# An antibody against a DUF982 protein

A lysine projects from a helix on the target, a DUF982 domain-containing protein from the Brucella/Ochrobactrum group, with leucines and an isoleucine close by. The binder is an antibody Fv. All structures and binding changes described here come from computation, and none has been measured.

Target: MEQVHWDDAVIIEIADGITQSVRTVADAENILLSQWNRFELNSLGAAIKACLLCSHDITSTEDARLAFQRAASTSGILV

Starting binder: VH: QVQLQQSGPELEKPGASVKISCKASGYTSTKYIMNWVKQSHGKSLEWIGLINTDRAKASYNQKFRGKATLTVDKSSSTAYMDLLSLTSEDSAVYFCARDELSETYLDYWGSGTPVTVSS VL: DIELTQSPAIMSASPGEKVTMTCSASSSINYVHWYQQKSGTSPKRWIYDTSKLASGVPGRFSGSGSGNSYSLTISSVEAEDDATYYCQQFSRELITFGSGTKVEIK

In silico complex, binder last:
């Protein structure tokens, strides 16, 4: 498990009035894979790819963060 | 009108090495992931690995670690795969296939490079 | 490691028959992609994101599934559908292809 941090947290709504500050690629991966039905499918795929490739040192941390943020935004859970 | 031009057929002896090239053209983006896939005659597709052509970072299917090495020459838009210590089990058609950073499927495939290892 | 097992490995069909093939994953996954490969050619993107048809794919093709089990269906097979179909996943260990289903038309 890789603990790749990004500086600007992505804040998402996990329940009514409850938010989570997502600061690692690993946490983003787990959210995308375990809570996938909360995400719009096109942006889900792109976010999964960016985060998993980042964990393999293939893509940049910022690319992963932006893809995750975009998925949260298009799925209506970005705070 | 993306095109992936692969090097021609190879015939090699056991124990030799071979280097296969895949030149990309027609791209609107210079940032993409190049994948390599093995297909033995009458057999299924096996994913070998991928390389980020901008960062030159590669990841491999565990089965092919030590067998395959992926590199890229950004100035010529060419990706390479080296196959080491060839055996008859390496006889196959090898495809390069590209995806964009935002996609998880392989949209553009080369025509394949046959490699035959004599027994 | 996620393994994709396709069933059946080989099938024969007459024109007009409904054909269904499956792709079973060893662990739950979010979606699959499908490729069609005719003899002597490169694979072509066929179905992506489980159920979306690639450009130019006839409407007789459909895809479905979730979790561990995914399917490709041809509602009324035609001679041009003679090919091998592969599923593909993308997950923590990146790309895996299925074992393939060869469809032979009469």
């Amino acid at each position: 498990m890789e603990q790749v941090h990004w500086d600007d947290a992505v804040i998402i709504e996990i329940a009514d009035g409850i938010t989570q500050s997502v600061r690692t690629v690993a946490d983003a991966e787990n959210i995308l894979l375990s809570q996938w039905n909360r995400f719009e499918l096109n942006s889900l795929g792109a976010a999964i790819k960016a985060c998993l490739l980042c964990s393999h040192d293939i893509t940049s941390t910022e690319d992963a963060r932006l893809a995750f943020q975009r998925a949260a935004s298009t799925s209506g859970i970005l705070v | 009108q993306v095109q992936l031009q692969q090097s021609g057929p190879e015939l090699e002896k056991p124990g030799a090495s071979v280097k296969i090239s895949c030149k990309a053209s027609g791209y609107t983006s210079t940032k993409y992931i190049m994948n390599w896939v093995k297909q033995s005659h009458g057999k299924s597709l096996e994913w070998i690995g991928l390389i980020n052509t901008d960062r030159a970072k590669a990841s491999y299917n565990q089965k092919f670690r030590g067998k395959a090495t992926l590199t890229v020459d950004k100035s010529s838009s060419t990706a390479y795969m080296d196959l080491l210590s060839l055996t008859s089990e390496d006889s196959a058609v090898y495809f390069c296939a590209r995806d964009e950073l935002s996609e998880t499927y392989l949209d553009y495939w080369g025509s394949g490079t046959p490699v035959t290892v004599s027994s | 490691d996620i393994e994709l097992t396709q069933s059946p490995a080989i099938m024969s069909a007459s024109p007009g028959e409904k054909v269904t093939m499956t792709c079973s994953a060893s662990s739950s996954i979010n979606y699959v992609h499908w490729y069609q490969q005719k003899s002597g050619t490169s694979p072509k993107r066929w179905i992506y994101d489980t159920s979306k048809l690639a450009s130019g794919v006839p409407g007789r093709f459909s895809g479905s599934g979730s979790g561990n089990s995914y399917s490709l269906t041809i509602s009324s097979v035609e001679a041009e559908d003679d090919a091998t179909y592969y599923c593909q996943q993308f997950s923590r260990e990146l790309i895996t292809f299925g074992s393939g289903t060869k469809v032979e038309i009469k």

Heavy- and light-chain residues carry the prefixes H: and L:, numbered sequentially along each chain. Residues without a prefix belong to the target. Each design is compared with the parent, the best design so far.

## The helix and the loop beyond it

Suppose Y to D at position L:31 is introduced. What happens to binding? Probably little, by prediction, so the parent stays. This CDR-L1 tyrosine only grazes G45 and I48, and aspartate makes no lasting contact, so there seems to be little to lose in this setting.

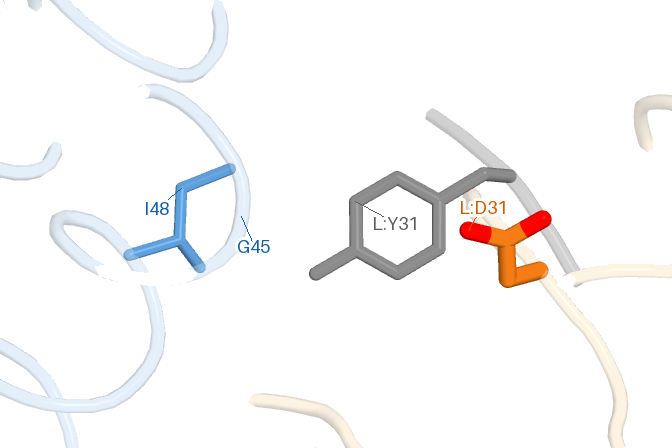
Y to D at position L:31 near G45 and I48, with the old side chain gray, the new one orange and target residues blue. Each close-up shows one of several predicted models, with close polar atoms joined by dashes; only those that persist from model to model count as bonds in the text.

Is L to I at position H:50 likely to strengthen binding? No, it is predicted to be neutral, and the parent stays. In CDR-H2, leucine rests against L53 and I58, while isoleucine keeps only I58. A new hydrogen bond from H:R55 to the D57 backbone may compensate.

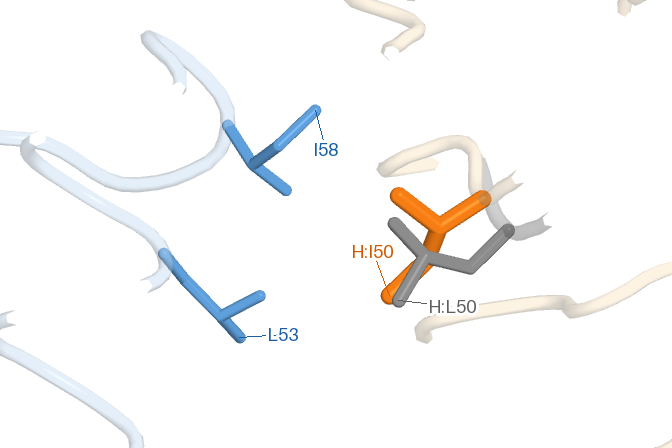
L to I at position H:50, with L53 and I58.

True or false: with D to T at position H:99 and Y to P at position L:31, the binder is predicted to bind less well than the parent. True, and both are dropped. In CDR-H3, H:D99 forms a salt bridge with K49 that uncharged threonine cannot make, and proline may constrain CDR-L1. The variant's pose is too uncertain to confirm either explanation.

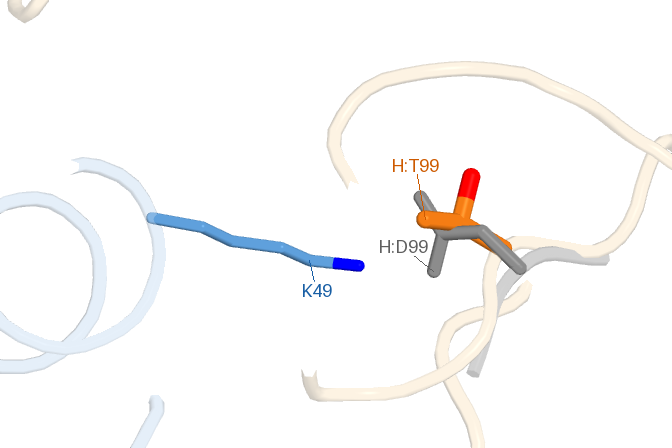
D to T at position H:99 beside K49, with the variant laid onto the parent's pose.

## The light-chain loops and their heavy-chain neighbors

How does S to G at position L:91 look for binding? Promising: predicted binding improves, and this design becomes the parent. Both residues merely brush L52, so the contacts do not explain the gain. Glycine may give CDR-L3 room or backbone freedom to settle.

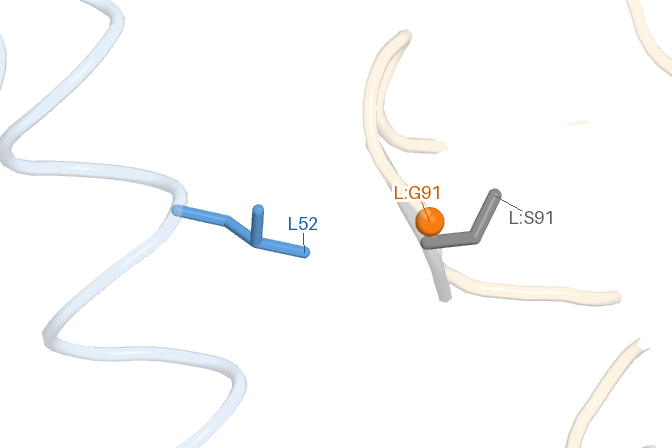
S to G at position L:91, near L52.

Which direction does binding move with I to L at position H:33, N to Y at position H:52 and N to K at position L:30? Upward, in the prediction, and all three carry forward. H:L33, in CDR-H1, keeps the contact with L53. H:Y52 gives up a hydrogen bond to the I58 backbone but lies against both I58 and T59. L:K30 keeps the hydrogen bond to the backbone of target L33 and adds packing on that leucine and W36.

L:Y31 also settles onto G45, while H:L50, L:F90 and L:L94 lose their packing on L53. The longer side chains may cover the site's edges better, but no single replacement can take the credit.

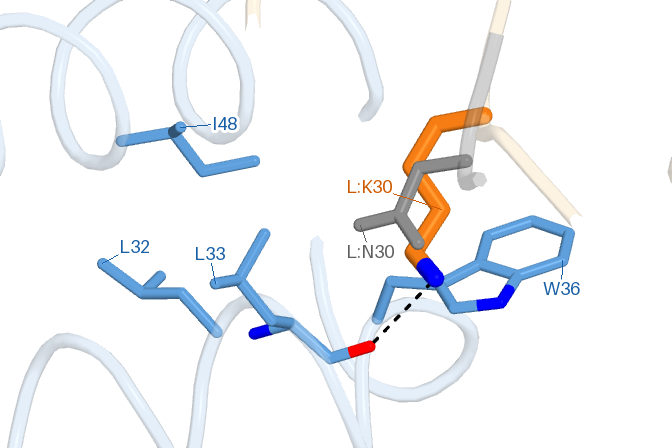
N to K at position L:30, with target L32, L33, W36 and I48.

Suppose the binder receives A to T at position H:58, S to T at position H:102 and K to Y at position L:30. What happens? Computed binding weakens, and the parent stays. The threonines only skim I58 and A46, like the residues they replace, and tyrosine repeats lysine's contacts with target L33 and W36. The contacts leave this loss unexplained.

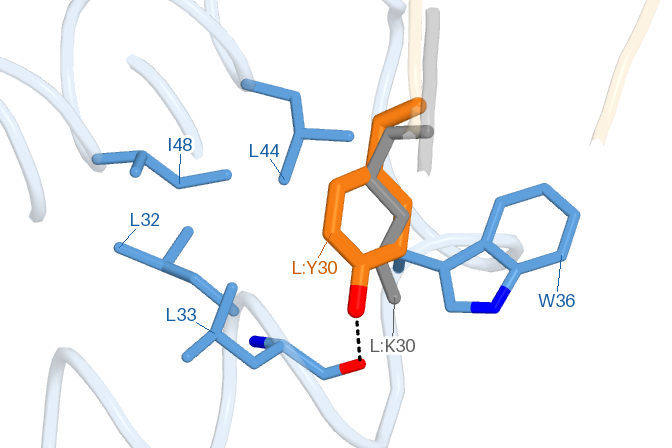
K to Y at position L:30, with target L32, L33, W36, L44 and I48.

Are L to A at position H:33, S to D at position H:102 and K to F at position L:30 likely to strengthen binding? No, they are predicted to weaken it and are set aside. Alanine no longer reaches L53, and aspartate only brushes A46 and R70. Phenylalanine extends the packing to L44 and I48 but cannot hydrogen-bond to the backbone of target L33. H:L50 also slips off I58, and L:R92 loses its backbone hydrogen bond to H56, although L:L94 regains L53. The losses apparently outweigh the added packing.

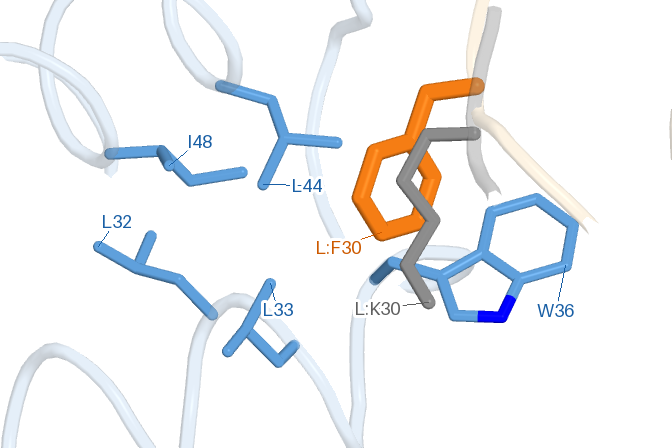
K to F at position L:30, with target L32, L33, W36, L44 and I48.

True or false: with Y to F at position L:31 and I to Y at position L:95, the binder is predicted to bind less well than the parent. False; modelled binding is far better, and this design becomes the parent. Phenylalanine keeps tyrosine's packing on L41 and G45 and adds I48, which L:F90 now meets too. Without the hydroxyl, the ring may suit this nonpolar patch better. L:Y95 grazes K49 where isoleucine had no steady contact, and it could share in the gain.

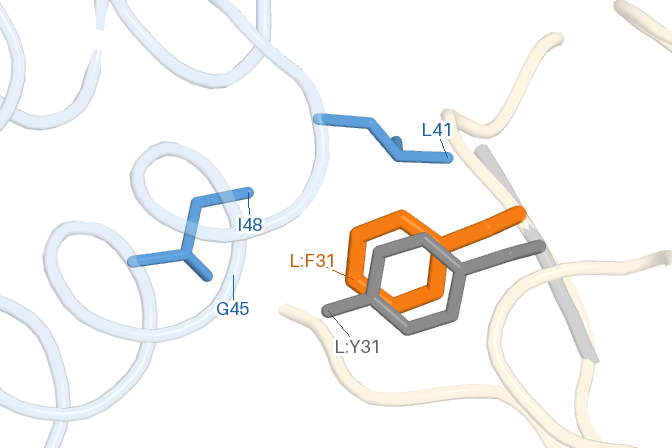
Y to F at position L:31, with L41, G45 and I48.

## Along the helix face

How do K to I at position H:57, E to W at position H:103 and F to H at position L:31 look for binding? Very poor: predicted binding falls sharply, and the parent stays. Isoleucine loses the salt bridge with D57 and most of the contact with I58. The smaller, more polar histidine leaves the L41, G45 and I48 patch uncovered. Tryptophan preserves the backbone hydrogen bond to K49, so the other two replacements are likelier causes.

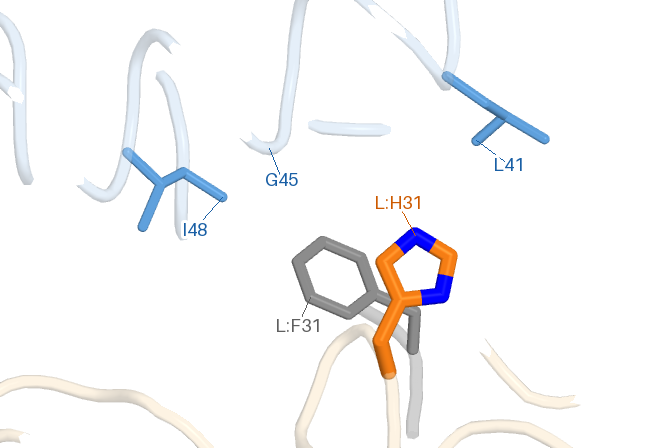
F to H at position L:31, with L41, G45 and I48.

Which direction does binding move with L to I at position H:50, L to F at position H:101 and S to V at position L:28? Nowhere; the prediction stays about flat, and none is kept. H:F101 turns light touches into packing on L53 and T59, and L:V28 does likewise on Q35. However, H:I50 only grazes I58, H:L33 leaves L53, and H:K57 loses its salt bridge. Gains and losses seem to cancel.

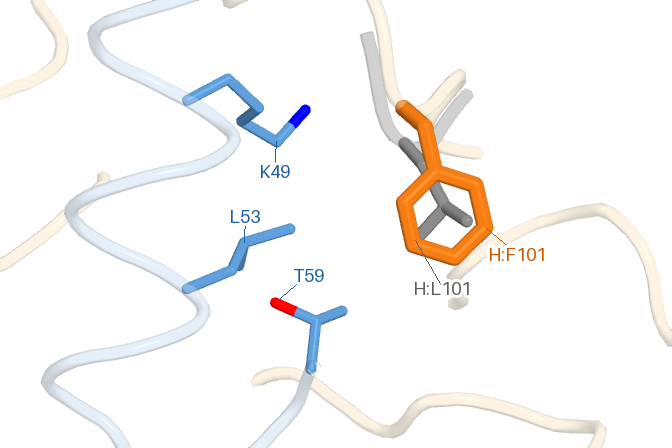
L to F at position H:101, with K49, L53 and T59.

Suppose F to D at position L:90 and L to F at position L:94 are introduced. What happens? Predicted binding weakens greatly, so both are dropped. L:F90 lies across I48, K49 and L52, whereas aspartate only brushes G45 and K49, with no salt bridge despite its charge. L:F94 shifts from H56 to L52 and L53, and the H:S59 hydrogen bond to H56 disappears. Losing the ring over the helix is a plausible cause, though it is not tested alone.

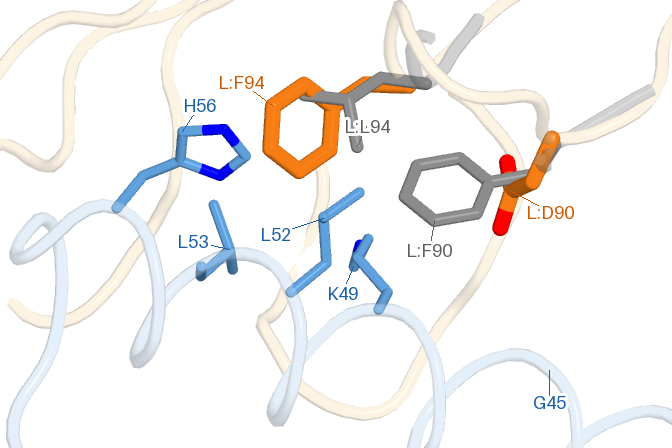
F to D at position L:90 and L to F at position L:94, with G45, K49, L52, L53 and H56, the old binder laid onto the new pose.

## The target loop and the heavy-chain loops

Are R to G at position H:55 and G to S at position L:91 likely to strengthen binding? No, a large loss is predicted, and the parent stays. Glycine removes arginine's light contacts with I58, T59 and S60. Serine still only brushes L52, but L:F31 loses I48. Restoring serine undoes a replacement that helped by itself, so it probably contributes.

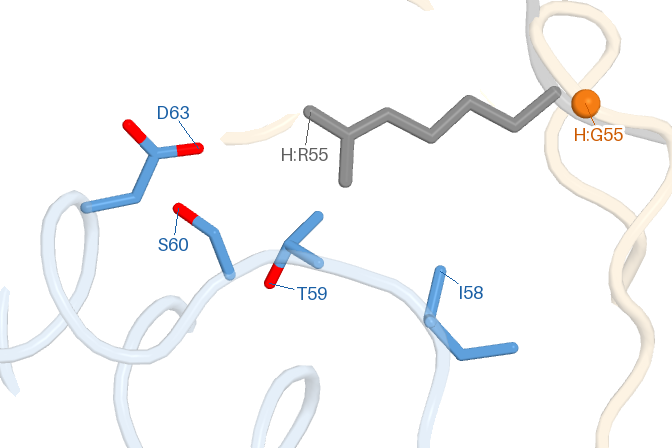
R to G at position H:55, with I58, T59, S60 and D63.

True or false: with R to Y at position H:55, F to Y at position L:90 and G to P at position L:91, the binder is predicted to bind less well than the parent. True, by a wide margin, and none is kept. H:Y55 gains packing on T59 and S60, and L:P91 on I48, but L:Y90 retains only K49. The pose shifts, and H:S59 loses its hydrogen bond to H56. An added hydroxyl beside a rigid proline may unseat CDR-L3.

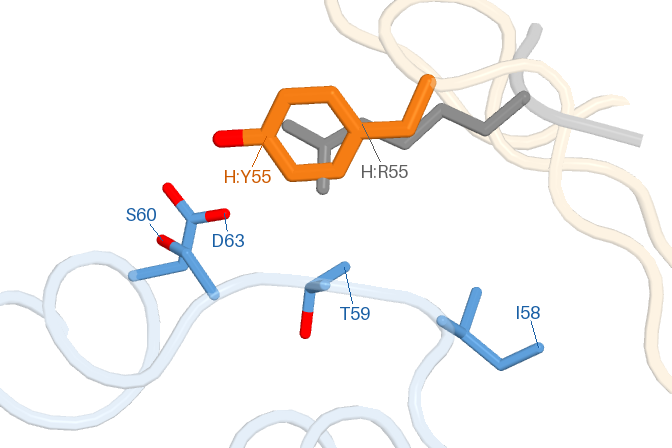
R to Y at position H:55, with I58, T59, S60 and D63.

How do L to E at position H:101, F to Q at position L:31 and D to F at position L:49 look for binding? Very poor: computed binding deteriorates steeply, and the parent stays. H:E101 grazes K49 without forming a salt bridge, and L:F49, in CDR-L2, only skims N42. The clearest loss is at L:31, where polar glutamine fails to replace the ring's packing, and L:F90 leaves I48 as well.

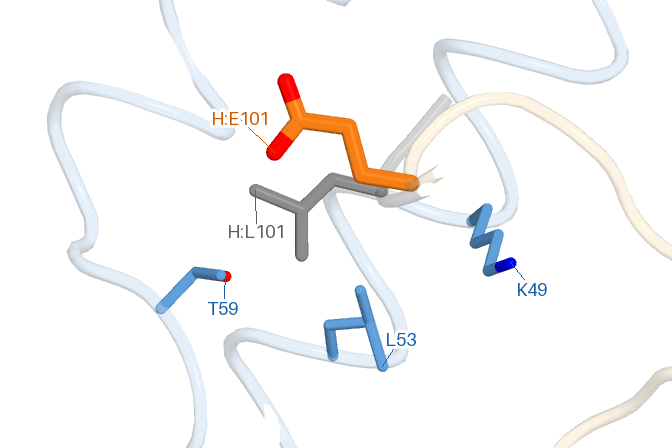
L to E at position H:101, with K49, L53 and T59.

Which direction does binding move with S to H at position H:59, E to Y at position H:100 and F to Q at position L:31? Far downward, as modelled, so the parent stays. Histidine trades serine's hydrogen bond to H56 for packing, while tyrosine keeps the backbone hydrogen bond to K49. Glutamine merely brushes L41 and N42, and L:K30 loses its contacts with target L33, S34 and L44. New polar links from H:Y52 to D63 and from H:R55 to D57 and T59 apparently cannot make up for this.

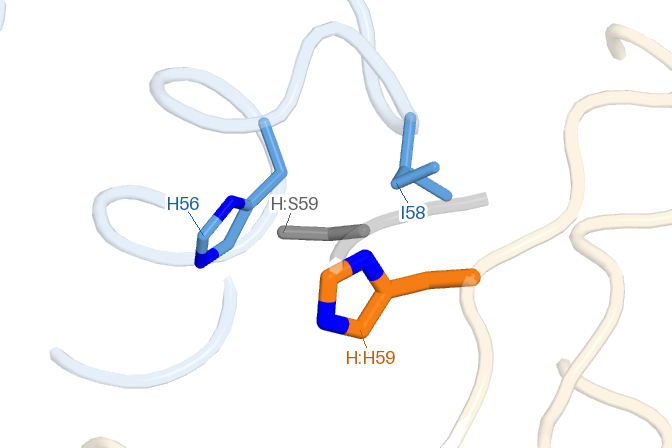
S to H at position H:59, with H56 and I58.

## The whole interface

The best design carries H:L33, H:Y52, L:K30, L:F31, L:G91 and L:Y95. It is predicted to bind far better than the starting binder, and its modelled interface is confident.

Final binder: VH: QVQLQQSGPELEKPGASVKISCKASGYTSTKYLMNWVKQSHGKSLEWIGLIYTDRAKASYNQKFRGKATLTVDKSSSTAYMDLLSLTSEDSAVYFCARDELSETYLDYWGSGTPVTVSS VL: DIELTQSPAIMSASPGEKVTMTCSASSSIKFVHWYQQKSGTSPKRWIYDTSKLASGVPGRFSGSGSGNSYSLTISSVEAEDDATYYCQQFGRELYTFGSGTKVEIK

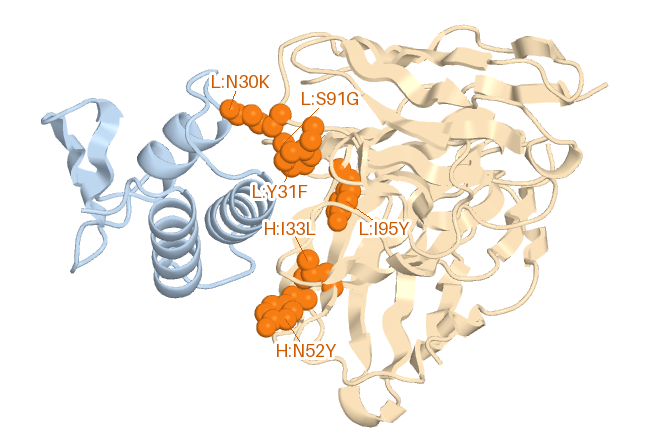
The final complex, with the target pale blue, the binder pale orange and side chains that differ from the start as orange spheres.

The predictions favor nonpolar cover along the helix: phenylalanine at L:31 over L41, G45 and I48, phenylalanine at L:90 over I48, K49 and L52, and leucine at H:33 on L53. They favor glycine at L:91, the only gain traced to a single replacement. Lysine at L:30 combines packing with hydrogen bonds to the target backbone, and tyrosine at H:52 covers I58 and T59.

The best design also keeps its polar partners: H:D99 with K49, H:K57 with D57, H:S59 with H56, and L:R92 with E29 and N30. Because most replacements come in groups, the cautions are tentative. The predictions argue against polar residues at L:31 once its ring is seated, aspartate or tyrosine at L:90, aromatic rings at L:30, and serine or proline at L:91.